# A minibinder against a Micromonospora DUF3349 protein

The binder covers a mostly helical surface of a DUF3349 domain-containing protein from Micromonospora. A proline and a valine form a small nonpolar patch among histidines and other polar residues, with an aspartate and an arginine on a neighbouring helix.

Target sequence: MLPSHLIRELETLRRAYPDGVPGEDYLPLLVVLWPDFSDRNLAAVVAELTQGHPVDVNHDATAAVAGRRRPPASDVERVRERLASAGYVVDDGETHE

Starting binder: MSLEEHVLEKIIEAGRRGEVPDFMFYLWYYLREYGNEEKLLKVLEKEGIDMDLTRAVIDLYYIYVRYFEEEEEEENN

Predicted starting complex, target first:
Amino acid sequence: MLPSHLIRELETLRRAYPDGVPGEDYLPLLVVLWPDFSDRNLAAVVAELTQGHPVDVNHDATAAVAGRRRPPASDVERVRERLASAGYVVDDGETHE
Amino acid sequence: MSLEEHVLEKIIEAGRRGEVPDFMFYLWYYLREYGNEEKLLKVLEKEGIDMDLTRAVIDLYYIYVRYFEEEEEEENN
């Protein structure tokens, strides 16, 4: 089900959320990941992480990014920092320690 | 529960709550993936969903497909 090229990304997300994704982090997580994945890949990796359905992830991501369910920027930044601490590499074009 | 049944459940939930954007999203997904309008209408009518809203959302789907999809969607082959 999950494409093999997404396994490393999934492992990083599981490192960030070893006990699962809390409800308050779900929509911010989708916002953080949105620019880094195609719609299909985002749905696949997050559905695997949350043991949900890709269609629901697609719905939730659309609502979070462009819709009326946009989470607060502070929650987005908190989750971004959590992912970075788990080794999630953001596309900033630099490789620092 | 099958993915088709899950999607139908989501349509019903959104319809009951009056959540039109959610309702349209899952309803359009259902038509695109399964194409079974007859079953959809039967299920939603049975569940007491607003059938005028339902038909309007279906009409918008076919308008969208006609004017905004340059290539045909994958039909159930």

All structures and changes in binding described here are predictions, not measurements.

At the start, binder helix 1 sets L3 and H6 against target H53, with H6 also hydrogen bonding to target D56. Helix 2 lays D22, F25, Y26 and Y29 along the target's V55 to H59 stretch. Each step mutates the parent, meaning the best design so far.

## Step 1: L3→H/E75→A

L3→H/E75→A is predicted to boost binding and becomes the parent. Like the leucine, binder H3 rests on target H53, but it adds a hydrogen bond there and reaches P54. Binder R32 gains a salt bridge to target D39, while binder D22 and Y26 lose polar links to target R69 and D56. Position 75 makes no lasting contact, so H3 is the likelier cause, though it is not tested alone.

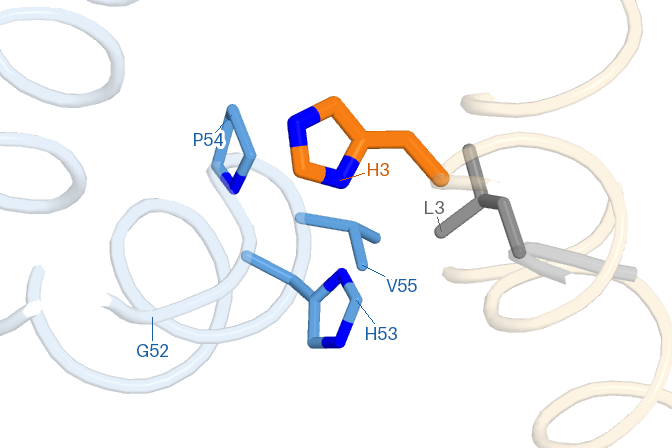
L3→H beside target G52, H53, P54 and V55, with the old side chain gray, the new orange and the target blue. Each close-up shows one of several predicted models, with close polar atoms joined by dashes; the description keeps to bonds found in a majority of the models.

## Step 2: H3→N/Y29→N

H3→N/Y29→N is inferior to the parent by the score. Binder N3 keeps the hydrogen bond to target H53 but gives up the ring's packing, and N29 still touches target V55. Binder R32 also parts from target D39. The smaller amides probably cover this surface less well.

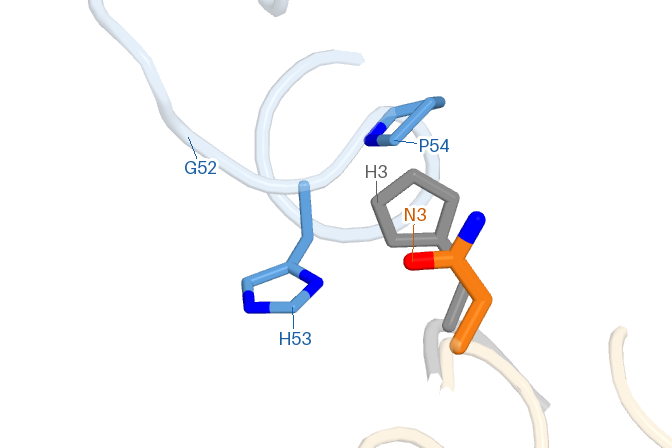
H3→N near target G52, H53 and P54.

## Step 3: S2→F/E33→K

S2→F/E33→K is predicted to destabilize the complex severely, and the binder cannot be placed reliably. In the parent, S2 only grazes target H53, while E33 pairs with target R40. Lysine could turn that attraction into repulsion, although the bulky phenylalanine may contribute.

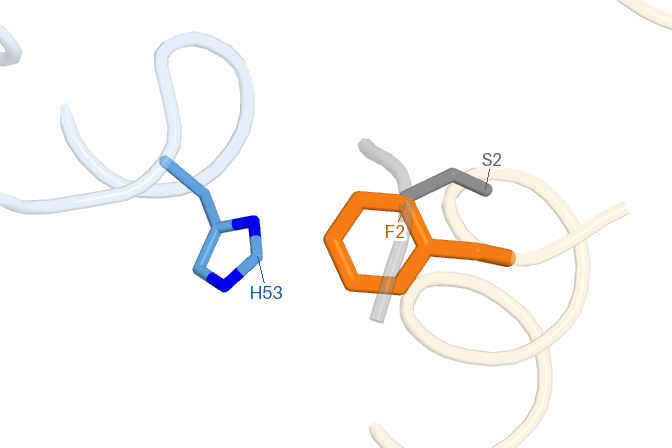
S2→F next to target H53.

## Step 4: Y29→F

Y29→F leaves predicted binding essentially unchanged, so the parent stays. The phenylalanine keeps the contact with target V55 and adds P54, suggesting that in this parent the ring matters more than its hydroxyl.

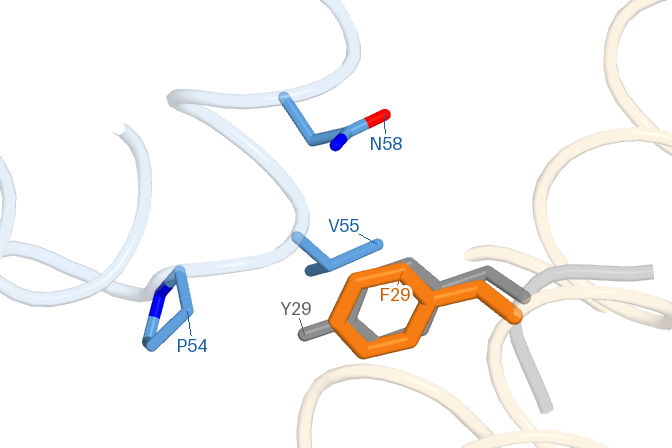
Y29→F with target P54, V55 and N58.

## Step 5: E33→L

E33→L is predicted to diminish binding. Leucine cannot replace this helix 2 glutamate's salt bridge to target R40, and the neighbouring bridge from binder R32 to target D39 goes too. Binder H3 shifts its hydrogen bond from target H53 to the V55 backbone. This single mutation argues that the negative charge is useful.

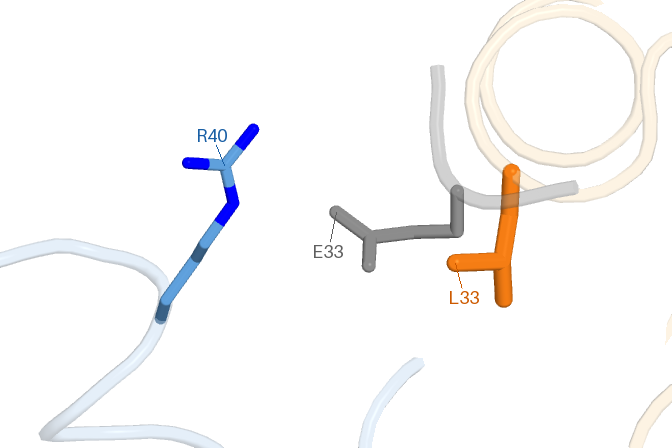
E33→L beside target R40.

## Step 6: H3→E/H6→R

By the score, H3→E/H6→R is far inferior, and no dependable arrangement emerges. Both parent histidines lie against target H53 while making hydrogen bonds, a combination that flexible, charged side chains may struggle to reproduce.

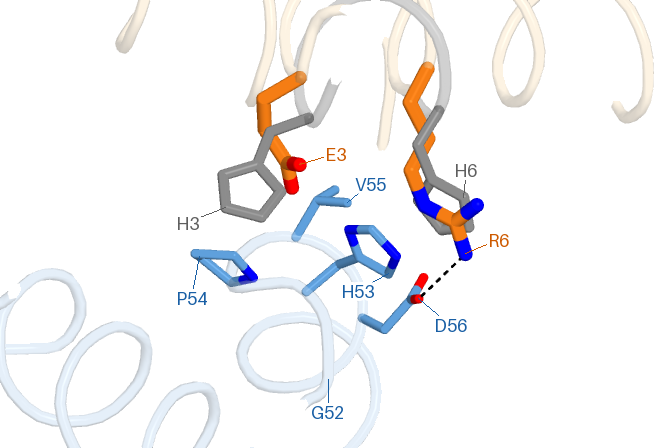
H3→E/H6→R with target G52, H53, P54, V55 and D56.

## Step 7: H6→S/Y29→L

H6→S/Y29→L is predicted to diminish binding sharply. The binder's position becomes uncertain, so only the old contacts guide us. Serine is probably too short to span target H53 and D56, and leucine removes the aromatic face from target V55.

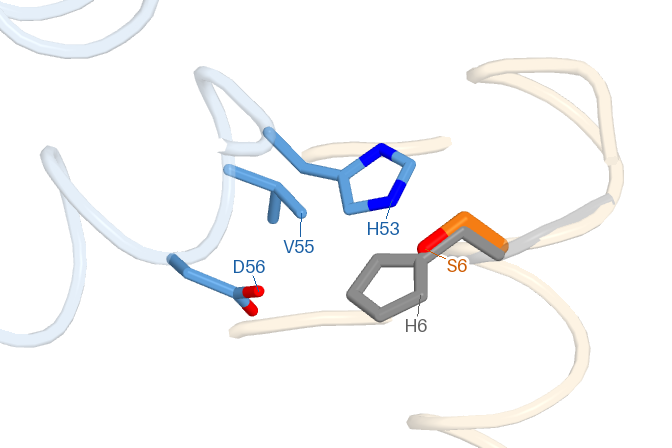
H6→S laid onto the parent's pose, near target H53, V55 and D56.

## Step 8: R32→D

R32→D is predicted to destabilize the complex. The binder's arginine pairs with target D39 despite the like charge of R40 nearby, whereas aspartate engages neither, perhaps because D39 repels it. Over on helix 1, binder H3 also loses its hold on target H53 and P54.

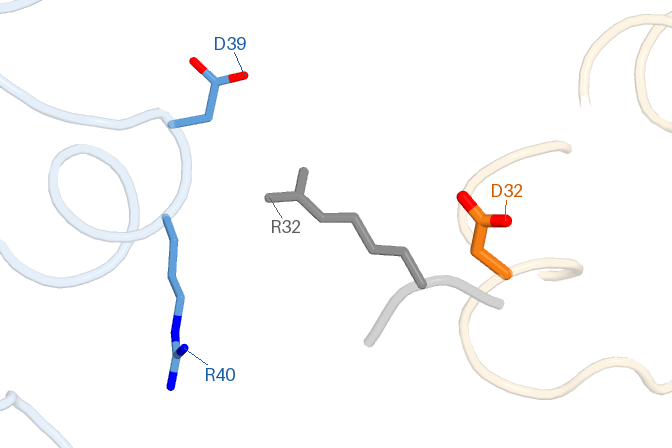
R32→D alongside target D39 and R40.

## Step 9: S2→E/E33→R

S2→E/E33→R proves far inferior by the score and yields no trustworthy placement. As in step 3, a positive residue replaces the binder's partner for target R40. The same result with very different residues at peripheral position 2 points toward the charge reversal, without isolating it.

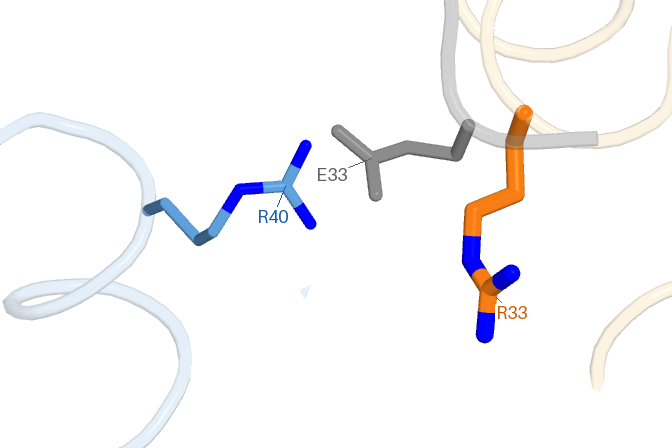
E33→R near target R40.

## Step 10: D22→L

With D22→L, predicted binding diminishes. This helix 2 position trades a hydrogen bond to target H59 for nonpolar contact with it. Binder Y29 and E33 gain contacts, but these apparently do not compensate, so H59 seems to prefer a polar partner here.

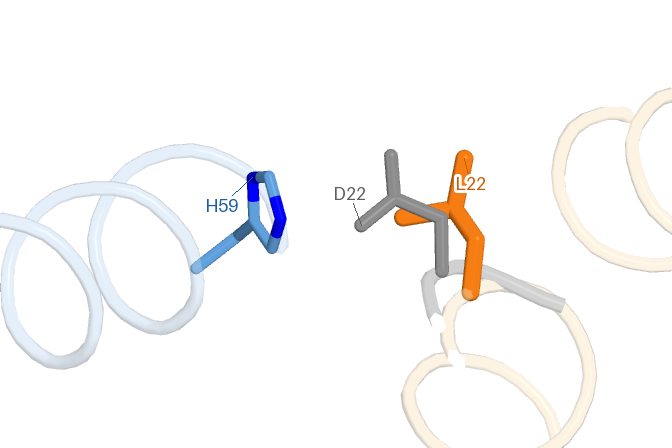
D22→L beside target H59.

## Step 11: H6→R/E47→R

H6→R/E47→R is predicted to destabilize the complex greatly, leaving its geometry unresolved. Binder E47, on helix 3, has no persistent target contact in the parent, so suspicion falls on position 6. Arginine could in principle pair with target D56, but may fit poorly against H53.

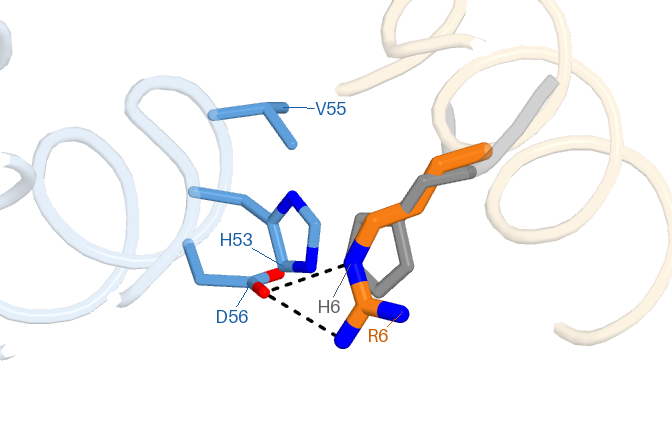
H6→R with target H53, V55 and D56.

## Step 12: H6→L/Y26→H

For H6→L/Y26→H, predicted binding falls steeply, and the model finds no convincing fit. Leucine cannot make binder H6's hydrogen bond to target D56, and histidine offers target V55 and H59 a smaller, more polar ring than Y26. Either could be responsible.

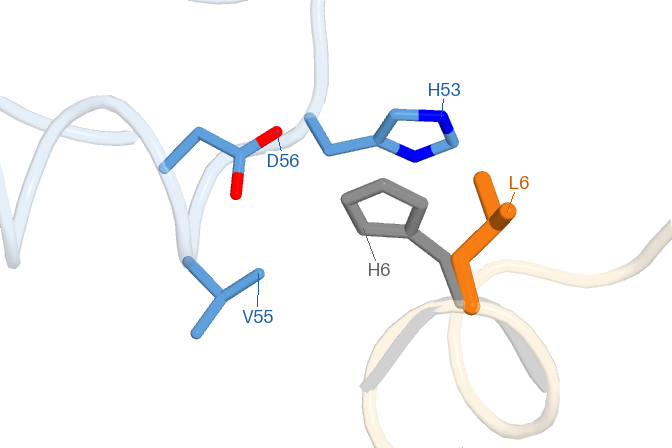
H6→L superimposed on the parent's pose, with target H53, V55 and D56.

## Step 13: Y62→H

Y62→H is superior by the score and is carried forward. Neither residue at this position on binder helix 4 steadily touches the target, so the contacts do not explain the gain.

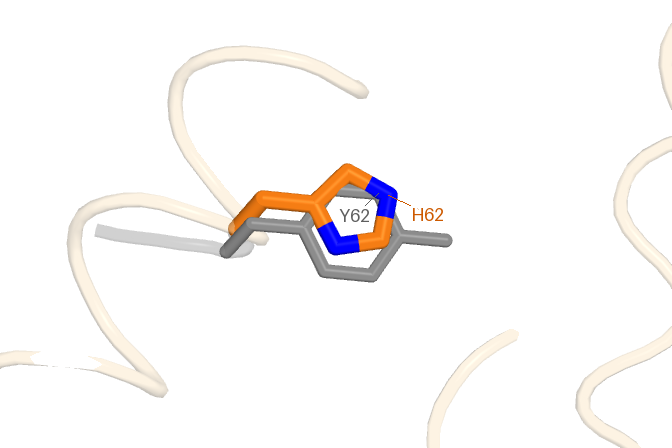
Y62→H, with no target residue close enough to draw.

## Step 14: V7→T/E73→M

V7→T/E73→M is predicted to stabilize the complex and becomes the parent. On helix 1, threonine keeps valine's branched shape and its contact with target V55, while position 73 on helix 4 remains without a steady partner. Binder K10 gains a salt bridge to target D56, and binder Y29 reaches target P54. The benefit may be indirect and cannot be assigned to either mutation.

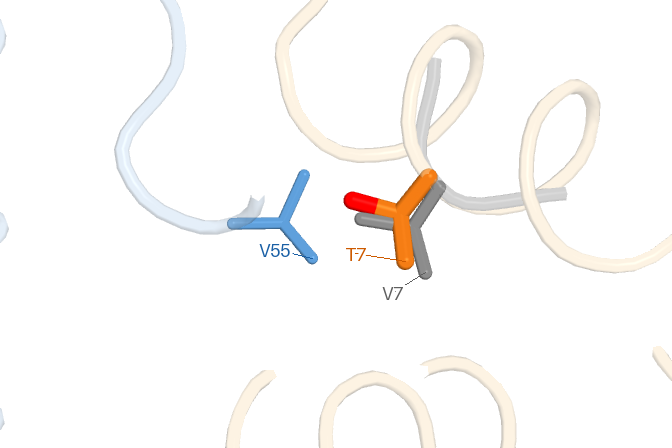
V7→T next to target V55.

## Step 15: D22→N/Y29→N

D22→N/Y29→N is predicted to diminish binding drastically, with no reliable bound structure. In this parent, Y29 covers target P54, V55 and N58 and hydrogen bonds to the V55 backbone, probably too much for asparagine to replace. Neutralizing binder D22 may also compromise its hydrogen bond to target H59.

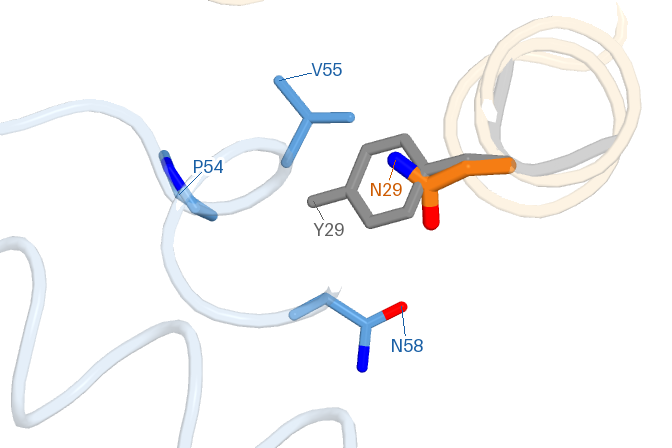
Y29→N laid onto the parent's pose, beside target P54, V55 and N58.

## Step 16: Y29→F/R32→L

Y29→F/R32→L comes out inferior by the score. Binder F29 preserves the packing but lacks the hydrogen bond to the target's V55 backbone, and L32 forfeits the salt bridge to target D39. Step 4 hints that losing arginine costs more, but that earlier parent's Y29 had no such hydrogen bond to lose.

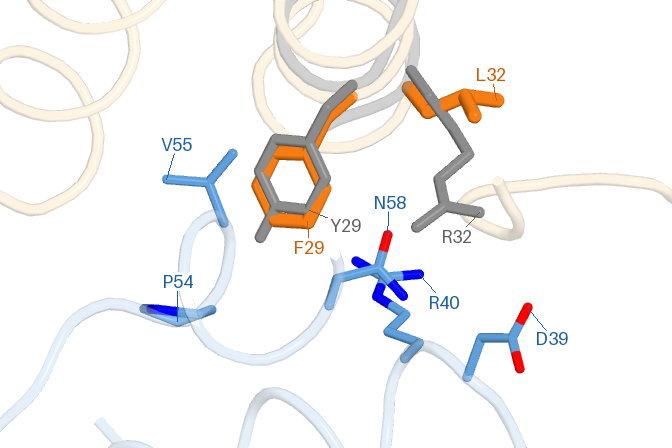
Y29→F/R32→L with target D39, R40, P54, V55 and N58.

## Step 17: H6→R/F25→H

H6→R/F25→H is predicted to destabilize the complex heavily, and the binder's placement is again doubtful. Besides removing the histidine from target H53 and D56, it puts a more polar ring where binder F25 meets target N58 and H59. The two effects cannot be separated.

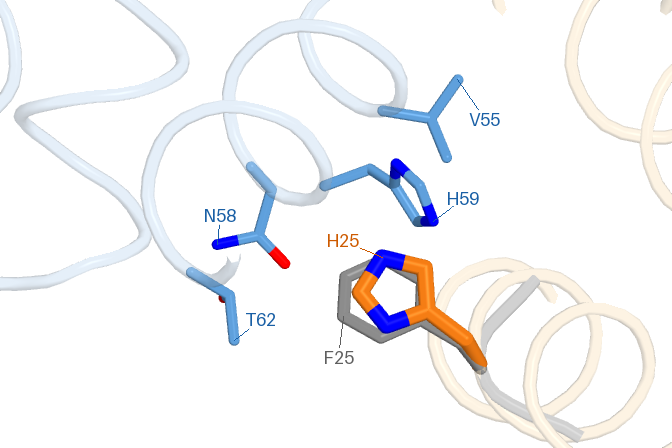
F25→H overlaid on the parent's pose, near target V55, N58, H59 and T62.

## The design with L3→H/V7→T/Y62→H/E73→M/E75→A

The best design comes from step 14. It is far superior to the start by the score, and its interface is predicted with confidence.

Final binder: MSHEEHTLEKIIEAGRRGEVPDFMFYLWYYLREYGNEEKLLKVLEKEGIDMDLTRAVIDLYHIYVRYFEEEEMEANN

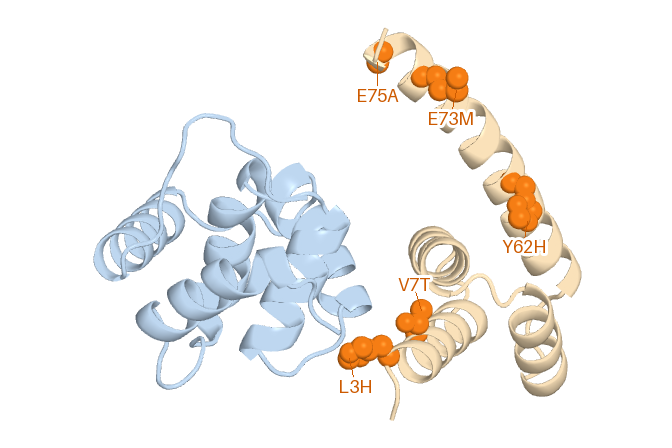
The final complex, with the target pale blue, the binder pale orange and side chains that differ from the start as orange spheres.

## What this target wants

On binder helix 1, the predictions favor histidines at 3 and 6, whose rings lie against target H53 while hydrogen bonding to H53 and D56, respectively. Every variant replacing H6 fares far worse, though each carries a second mutation. Alongside them, a small branched residue at 7 touches target V55, and binder K10 pairs with target D56.

On helix 2, they favor aromatic rings at 25, 26 and 29 over target P54, V55, N58 and H59, flanked by matched polar groups: binder D22 for target H59, binder R32 for target D39, and binder E33 for target R40. They argue against shrinking the rings, replacing those charged residues with leucine, or reversing the charge at 32 or 33.